# Mutating a minibinder against a DUF2271 protein

The target is a DUF2271 domain-containing protein from Hyphomicrobiales.

Target sequence: MKKLLATLLVSSSLIALFAMSDTAEARAIEIQTQLKKYRGPAAYMAVYLTKPNGAYHSTIAISGSKSKYYPHLRGWYRGVSRAGGRVDGVTGASVGGGRTMTVTTDIADALIEAGYKIHVDTSVEERGDYRSDAVVPLKGAGSATSVRGRGIVKSLAVRVK

Starting binder: QKLNITLEEFRALVKEKAEEKGVEVSEELVSVIYLMLQLQSVEEIYRDFQIEDGFGKGLDEYFESEEEKEFIREFFKELAEAQ

Structure prediction before any mutation:
């Protein structure tokens, strides 16, 4: 199904009254994926969450519009396929080398500091596929964590609001 | 046009065809191809087979044998022709 829109908080008095307040408590996280500078086509990327045991949990964002290239995002593609083939999350344009993709999404509080991880898989035509190019644990409220990637990701940074 | 079929229906179809041809097809490959059908039409997939080896290099990792690869290529050819 459907993605949740990024939440823009207008004033503090409105936060507690969102239409989704009867669901599990959630908080915003910000994920910044900065790519190394390289020559070539813009990168395809999948940003997704894994459970403590390493299994695919959910898709956060996909960078790249042509689904025929999605099998190159190997960890993500296998994860979704094993989970029954539903693709959730936000799909956007591919991202050029040297640029940063920023994604803000809501994550249930129950998943925070509970062993879940944020993965980024990347792929660039004629350069390579980088399964789990960067992986960051989803830490507690107020945290900021970053790592270097092992492929084309220069930095994956996650802030838990 | 994307194929409107459940994973269980798709699995049964693939397994029946595989048995007819005496080919072993892994459960993982069935699930991967099903996801592909949720995202692309049969015609797009078949066309990609004619141009790119195994749906581009992205699918090479998912085949456990050349026999599986050839089976899936033929499977999609037959589906495309039946449309």
């Amino acid at each position: 199904m459907k993605k949740l829109l990024a939440t823009l908080l207008v004033s503090s008095s409105l936060i507690a009254l969102f239409a989704m307040s009867d669901t599990a408590e959630a908080r915003a996280i910000e994920i910044q994926t900065q790519l190394k500078k390289y020559r070539g086509p813009a990168a395809y990327m999948a940003v997704y969450l894994t459970k403590p045991n390493g299994a695919y949990h959910s898709t956060i964002a996909i960078s790249g519009s042509k689904s025929k290239y999605y099998p190159h995002l190997r960890g993500w593609y296998r994860g979704v396929s094993r989970a029954g083939g539903r693709v959730d999350g936000v799909t956007g344009a591919s991202v050029g080398g040297g640029r940063t993709m920023t994604v803000t999404t809501d994550i249930a509080d129950a998943l925070i500091e509970a062993g879940y991880k944020i993965h980024v898989d990347t792929s660039v035509e004629e350069r390579g596929d980088y399964r789990s190019d960067a992986v960051v644990p989803l830490k507690g409220a107020g945290s900021a964590t970053s790592v270097r990637g092992r492929g084309i990701v220069k930095s994956l940074a996650v802030r838990v609001k | 046009q994307k194929l409107n079929i459940t994973l269980e229906e798709f699995r049964a179809l693939v397994k029946e065809k595989a048995e007819e041809k005496g080919v072993e097809v892994s459960e993982e490959l069935v699930s991967v191809i099903y996801l592909m059908l949720q995202l692309q039409s049969v015609e797009e997939i078949y066309r990609d087979f004619q141009i790119e080896d195994g749906f581009g290099k992205g699918l090479d990792e998912y085949f456990e044998s050349e026999e599986e690869k050839e089976f899936i290529r033929e499977f999609f050819k037959e589906l495309a022709e039946a449309q």

All structures and binding effects here come from computation rather than experiment.

## Q40Y

Binder Q40 lies in a loop, resting against target K68. With tyrosine there, the mutant is predicted to bind much more weakly, and no reliable bound structure emerges. The rigid ring may fit poorly where a flexible glutamine sat. The starting design remains the incumbent, the best so far.

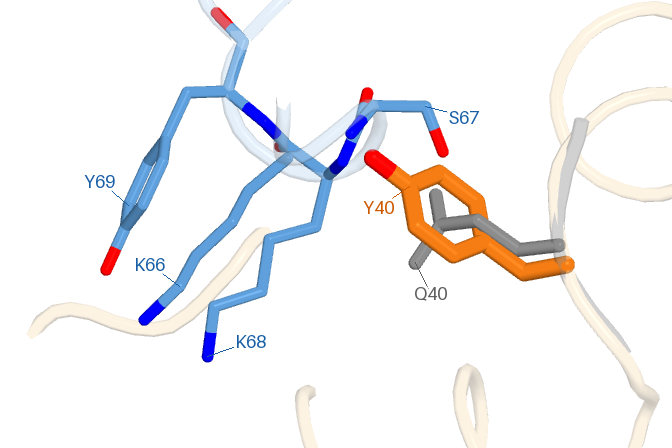
Q40Y near target K66, S67, K68 and Y69, with the old side chain gray, the new one orange and target residues blue. In every panel, a dashed line is a polar contact in that particular model; the description keeps to bonds found in a majority of the models.

## Q38Y and Y62K

Q38, on binder helix 2, only grazes target G85. Y62, on helix 4, lies against target P71, Y77 and R78 and hydrogen-bonds to the P71 backbone. Together the changes are predicted to be very harmful, leaving the binder's placement uncertain. Trading a well-packed ring for a positive charge near an arginine is the likelier culprit, though neither change is tested alone.

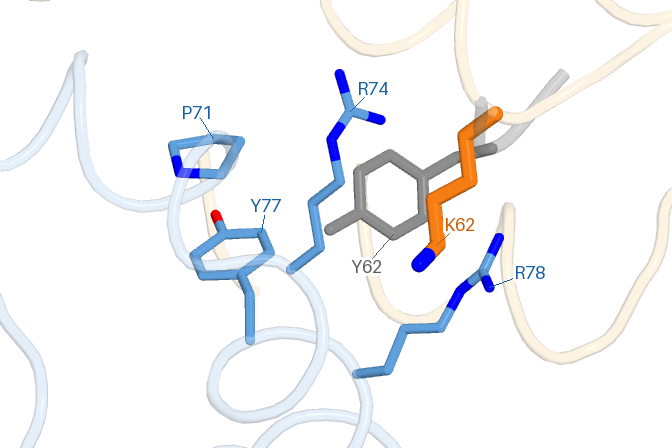
Y62K with target P71, R74, Y77 and R78.

## G58F

G58, on binder helix 4, makes a backbone hydrogen bond with target H72. Phenylalanine is predicted to diminish binding sharply. There is no trustworthy complex to inspect, but such a close approach probably leaves little room for a ring.

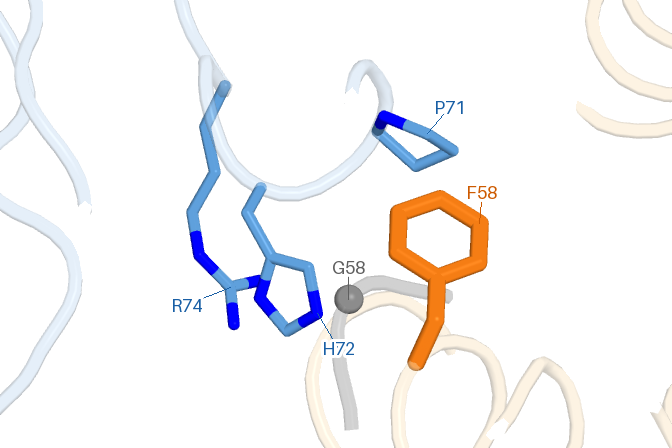
G58F beside target P71, H72 and R74.

## V32I

V32, on binder helix 2, touches target Y77. Isoleucine adds one carbon, and the mutant is predicted to bind more tightly, becoming the incumbent. I32 keeps Y77 and reaches target S81, suggesting that it fills spare room. Elsewhere, binder D53 and F55 engage target K68, and binder G54 gains a backbone hydrogen bond with target H72.

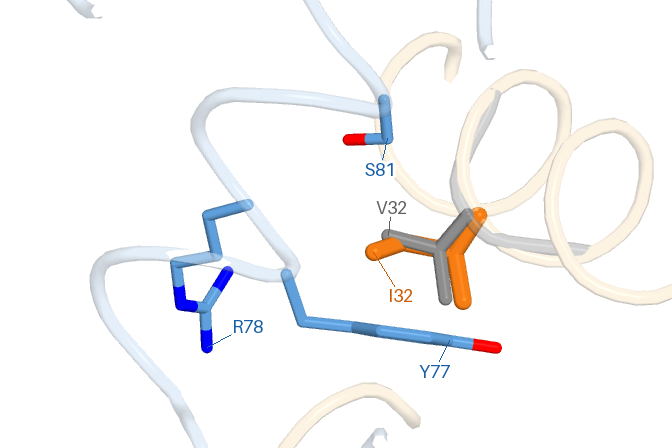
V32I with target Y77, R78 and S81.

## S31E

Next door, binder S31 sits against target S81. Glutamate is predicted to be harmful. It only brushes target Y77 and S81, and the binder shifts, gaining backbone bonds with target R86 but losing the salt bridge from its E28 to target R78. This spot seems to suit a small side chain.

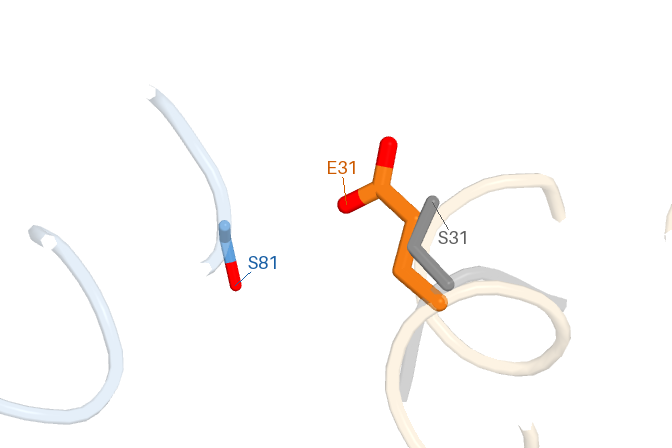
S31E next to target S81.

## V30I and D48L

V30, on binder helix 2, has no lasting contact with the target, while D48, on helix 3, touches target K68. The pair is predicted to be harmless but no help, so the incumbent stays. I30 remains out of contact and L48 still meets K68, perhaps because lysine's long carbon chain accepts a nonpolar neighbor.

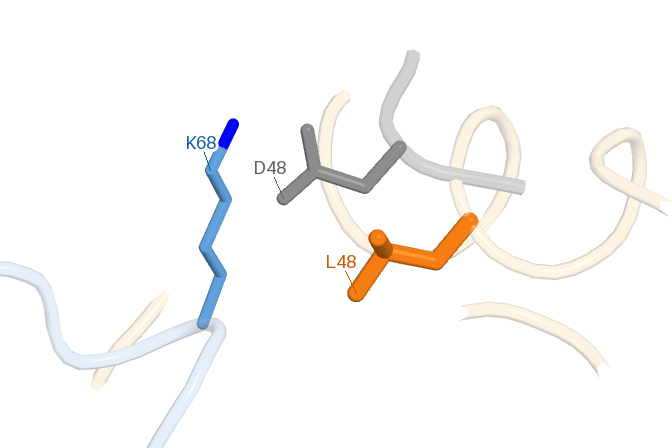
D48L beside target K68.

## E28D

E28, on binder helix 2, forms salt bridges with target R78 and R82. Shortening it to aspartate leaves predicted binding about the same, and the change is not kept. D28 reaches the same arginines, so charge appears to matter more here than length.

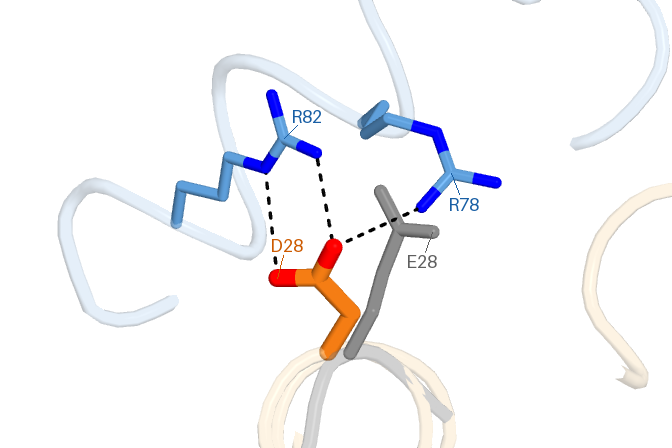
E28D with target R78 and R82.

## E28W and L39N

This mutant replaces that same acid with tryptophan and puts asparagine at L39, a helix 2 residue that touches target V87 and makes a backbone hydrogen bond with target S67. It is predicted to bind far more weakly, with no dependable arrangement on the target. Lost charge pairing and lost nonpolar packing could both contribute.

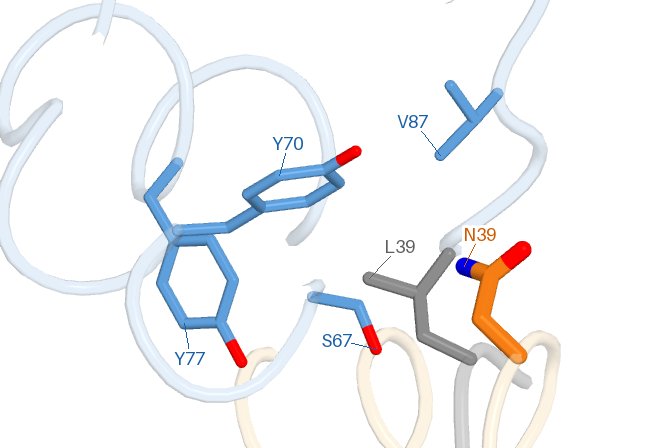
L39N among target S67, Y70, Y77 and V87.

## L35P and F55S

L35, on binder helix 2, nestles among target Y77, V80, S81 and G85, while F55, on helix 4, leans on target K68. The changes are predicted to diminish binding greatly. The binder moves, P35 retains only Y77 and V80, and S55 loses touch with the target. Proline may distort the helix, but its effect cannot be separated from that of the missing ring.

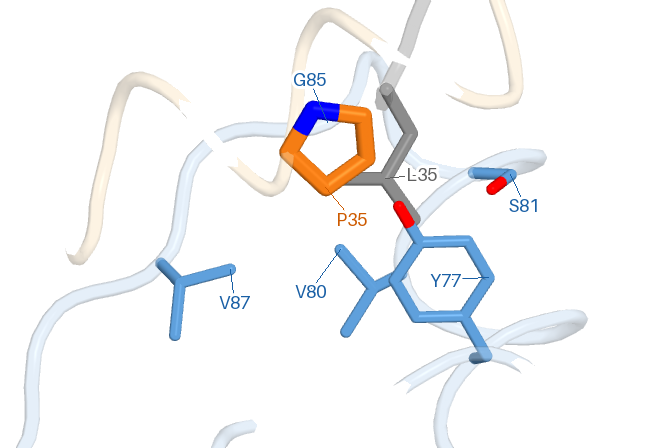
L35P with target Y77, V80, S81, G85 and V87.

## L39E

Binder L39, the neighbor of target S67 and V87, now changes alone. The glutamate mutant is predicted to bind more weakly. E39 still touches these residues, but the backbone hydrogen bond with S67 disappears. A charge is probably a poor substitute for leucine beside a nonpolar valine.

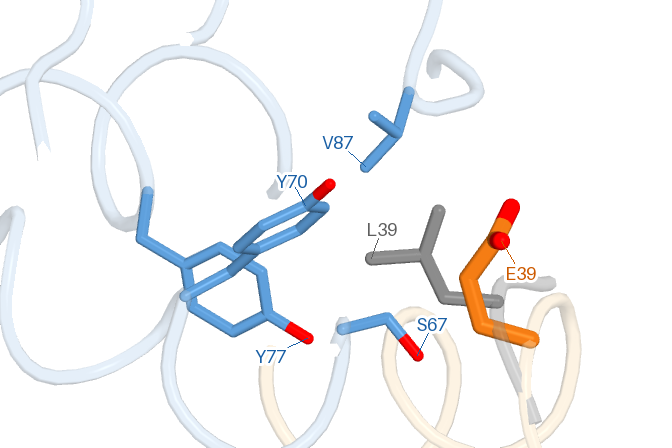
L39E among target S67, Y70, Y77 and V87.

## E61Y

E61, on binder helix 4, lies along target R74 and pairs its charge with R74 and R78. Tyrosine is predicted to be very harmful, and the binder cannot be placed with confidence. A bulky ring may crowd the arginines, although there are no contacts to confirm this.

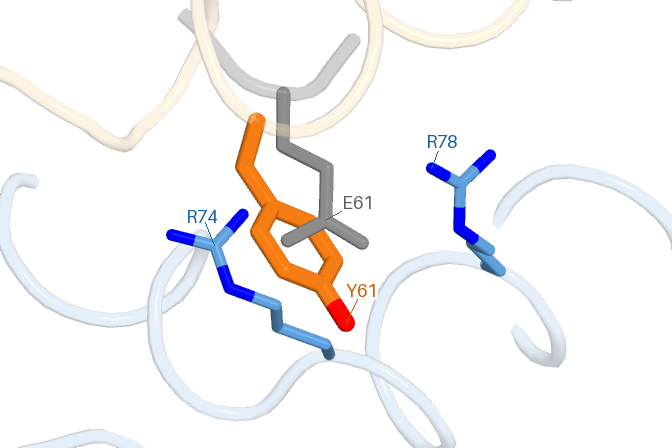
E61Y near target R74 and R78.

## Q38L and E52D

Binder Q38 skims target G85, and E52, in a binder loop, makes no consistent contact. Together the changes are predicted to boost binding, and both join the incumbent. L38 settles against G85, while D52 forms a salt bridge with target K68 and touches and hydrogen-bonds to target Y69. Leucine may cover the exposed glycine better, and the shorter acid may be better positioned. Either could account for the gain.

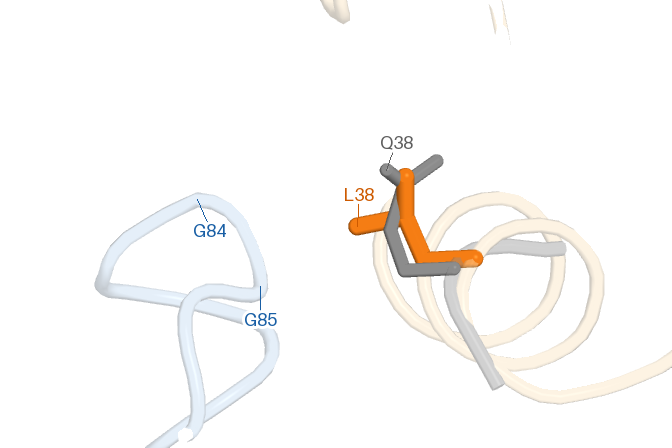
Q38L beside target G84 and G85.

## F55D

The ring of binder F55 rests on target K68. Aspartate offers that lysine an opposite charge, and the change is predicted to be harmful. D55 finds no stable partner, while binder K57 ends up near the like charge of K68. Nonpolar contact with the lysine's stem seems more useful here than an acid.

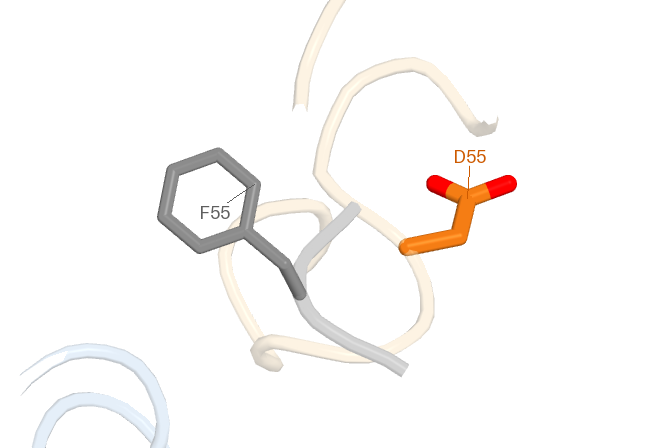
F55D, with no target residue close enough to draw.

## E61G

In the incumbent, binder E61 touches target R74 and forms a salt bridge with it. Removing the side chain is predicted to be helpful, and E61G is carried forward. G61 makes a backbone hydrogen bond with target R78, while R74 gains a backbone bond with binder K57 and contact with binder Y62. Glycine may let the arginines settle closer to the helix, which would also fit tyrosine's poor showing.

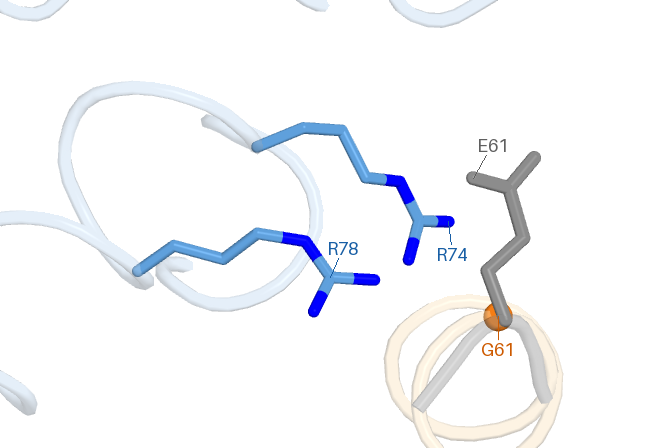
E61G with target R74 and R78.

## D52T

Binder D52 holds target K68 by a salt bridge and target Y69 by a hydrogen bond. With threonine, the mutant is predicted to bind more weakly. T52 keeps neither partner, and binder G54 and G58 lose their backbone bonds with target H72. Since glutamate also made no lasting contact here, both charge and length probably matter.

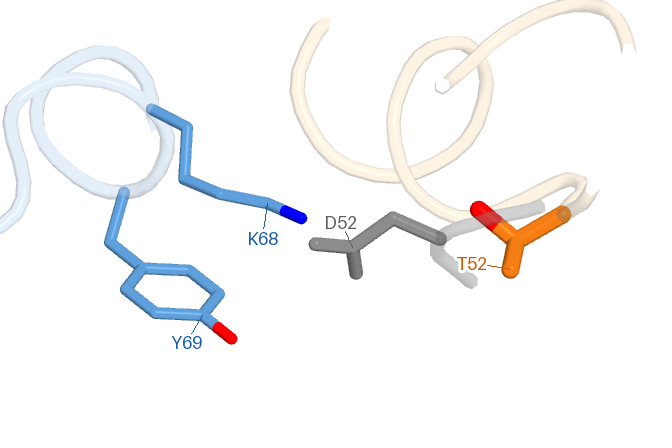
D52T near target K68 and Y69.

## L38E and D52F

Binder L38 covers target G85, and binder D52 engages target K68 and Y69. Replacing both is predicted to diminish binding severely. E38 gains a salt bridge with target R86, but F52 disengages. Given the threonine result, losing D52 plausibly explains part of the damage, though the share due to L38E is unknown.

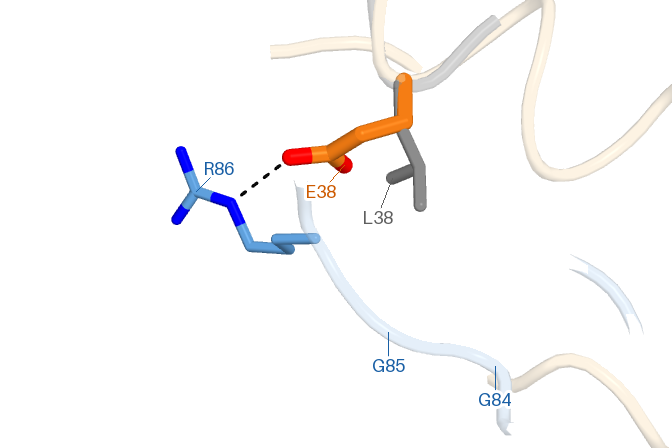
L38E with target G84, G85 and R86.

## F55Y

This change adds a hydroxyl to binder F55, the ring against target K68. The mutant is predicted to bind far more weakly. Y55 leaves K68 for target Y69, H72, V124 and E125 and hydrogen-bonds to target S123, while binder D52 loses its packing against Y69. The contacts do not readily explain so large a drop, though the relocated ring may disturb D52.

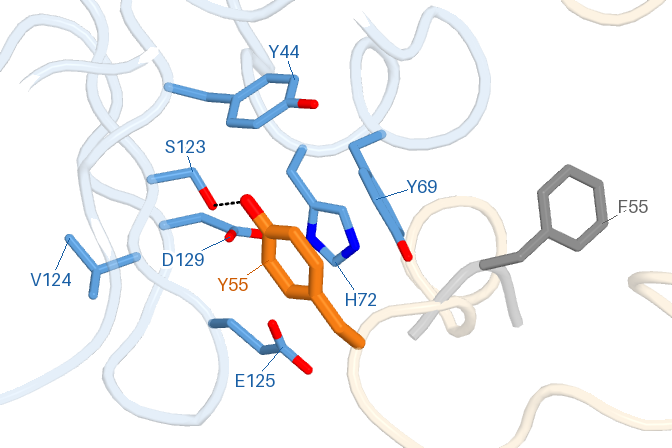
F55Y among target Y44, Y69, H72, S123, V124, E125 and D129.

## F55Y and G61E

Tyrosine again replaces binder F55 beside target K68, and glutamate returns at binder G61, which has a backbone bond with target R78. The combination is predicted to be very harmful. E61 recovers its salt bridge with target R74, but Y55 holds no steady contact and binder D52 lets go of target Y69. Each change is also unfavorable in a separate comparison, so both may contribute.

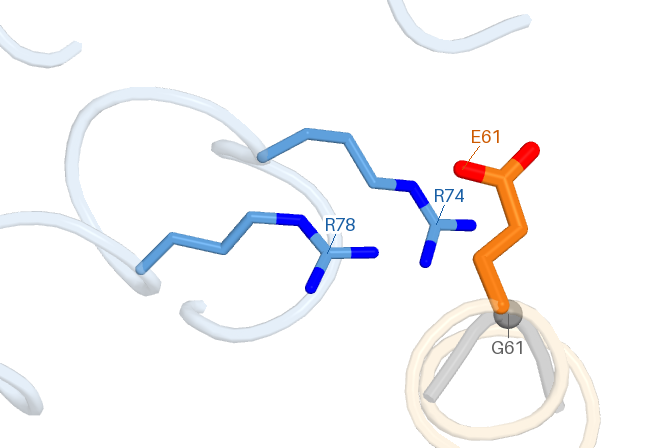
G61E beside target R74 and R78.

## The final design: V32I, Q38L, E52D and E61G

The best design carries these four changes and is predicted to bind much more tightly than the start, with a confidently modelled interface.

Final binder: QKLNITLEEFRALVKEKAEEKGVEVSEELVSIIYLMLLLQSVEEIYRDFQIDDGFGKGLDGYFESEEEKEFIREFFKELAEAQ

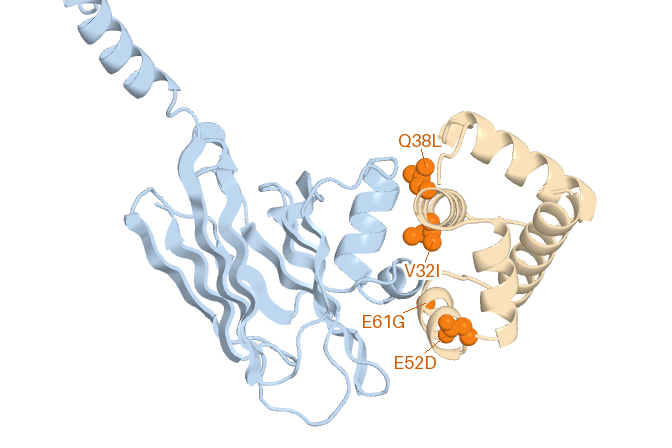
The final complex, with the target pale blue, the binder pale orange and side chains that differ from the start as orange spheres.

## What this target wants from a binder

On binder helix 2, the predictions favor nonpolar side chains: I32 and L35 against target Y77 and S81, L39 by target S67, and possibly L38 over target G85. Binder position 31 does better with small serine than with glutamate, and position 28 accepts either acid opposite target R78 and R82.

Around target K68 and Y69, they favor a short acid at binder position 52, phenylalanine at 55 and glutamine over tyrosine at 40. Along helix 4, they favor glycines at 58 and 61, where backbone bonds form with target H72, R74 and R78, alongside the ring of binder Y62 against target P71 and Y77.

The predictions argue against aromatic rings at binder positions 40, 58 and 61, acids at 31, 39 and 55, and even an added hydroxyl at 55. Proline at 35 and lysine at 62 also look risky, though each appears only with another change. Extra contacts alone are a poor guide: at position 61, giving up a salt bridge improves predicted binding.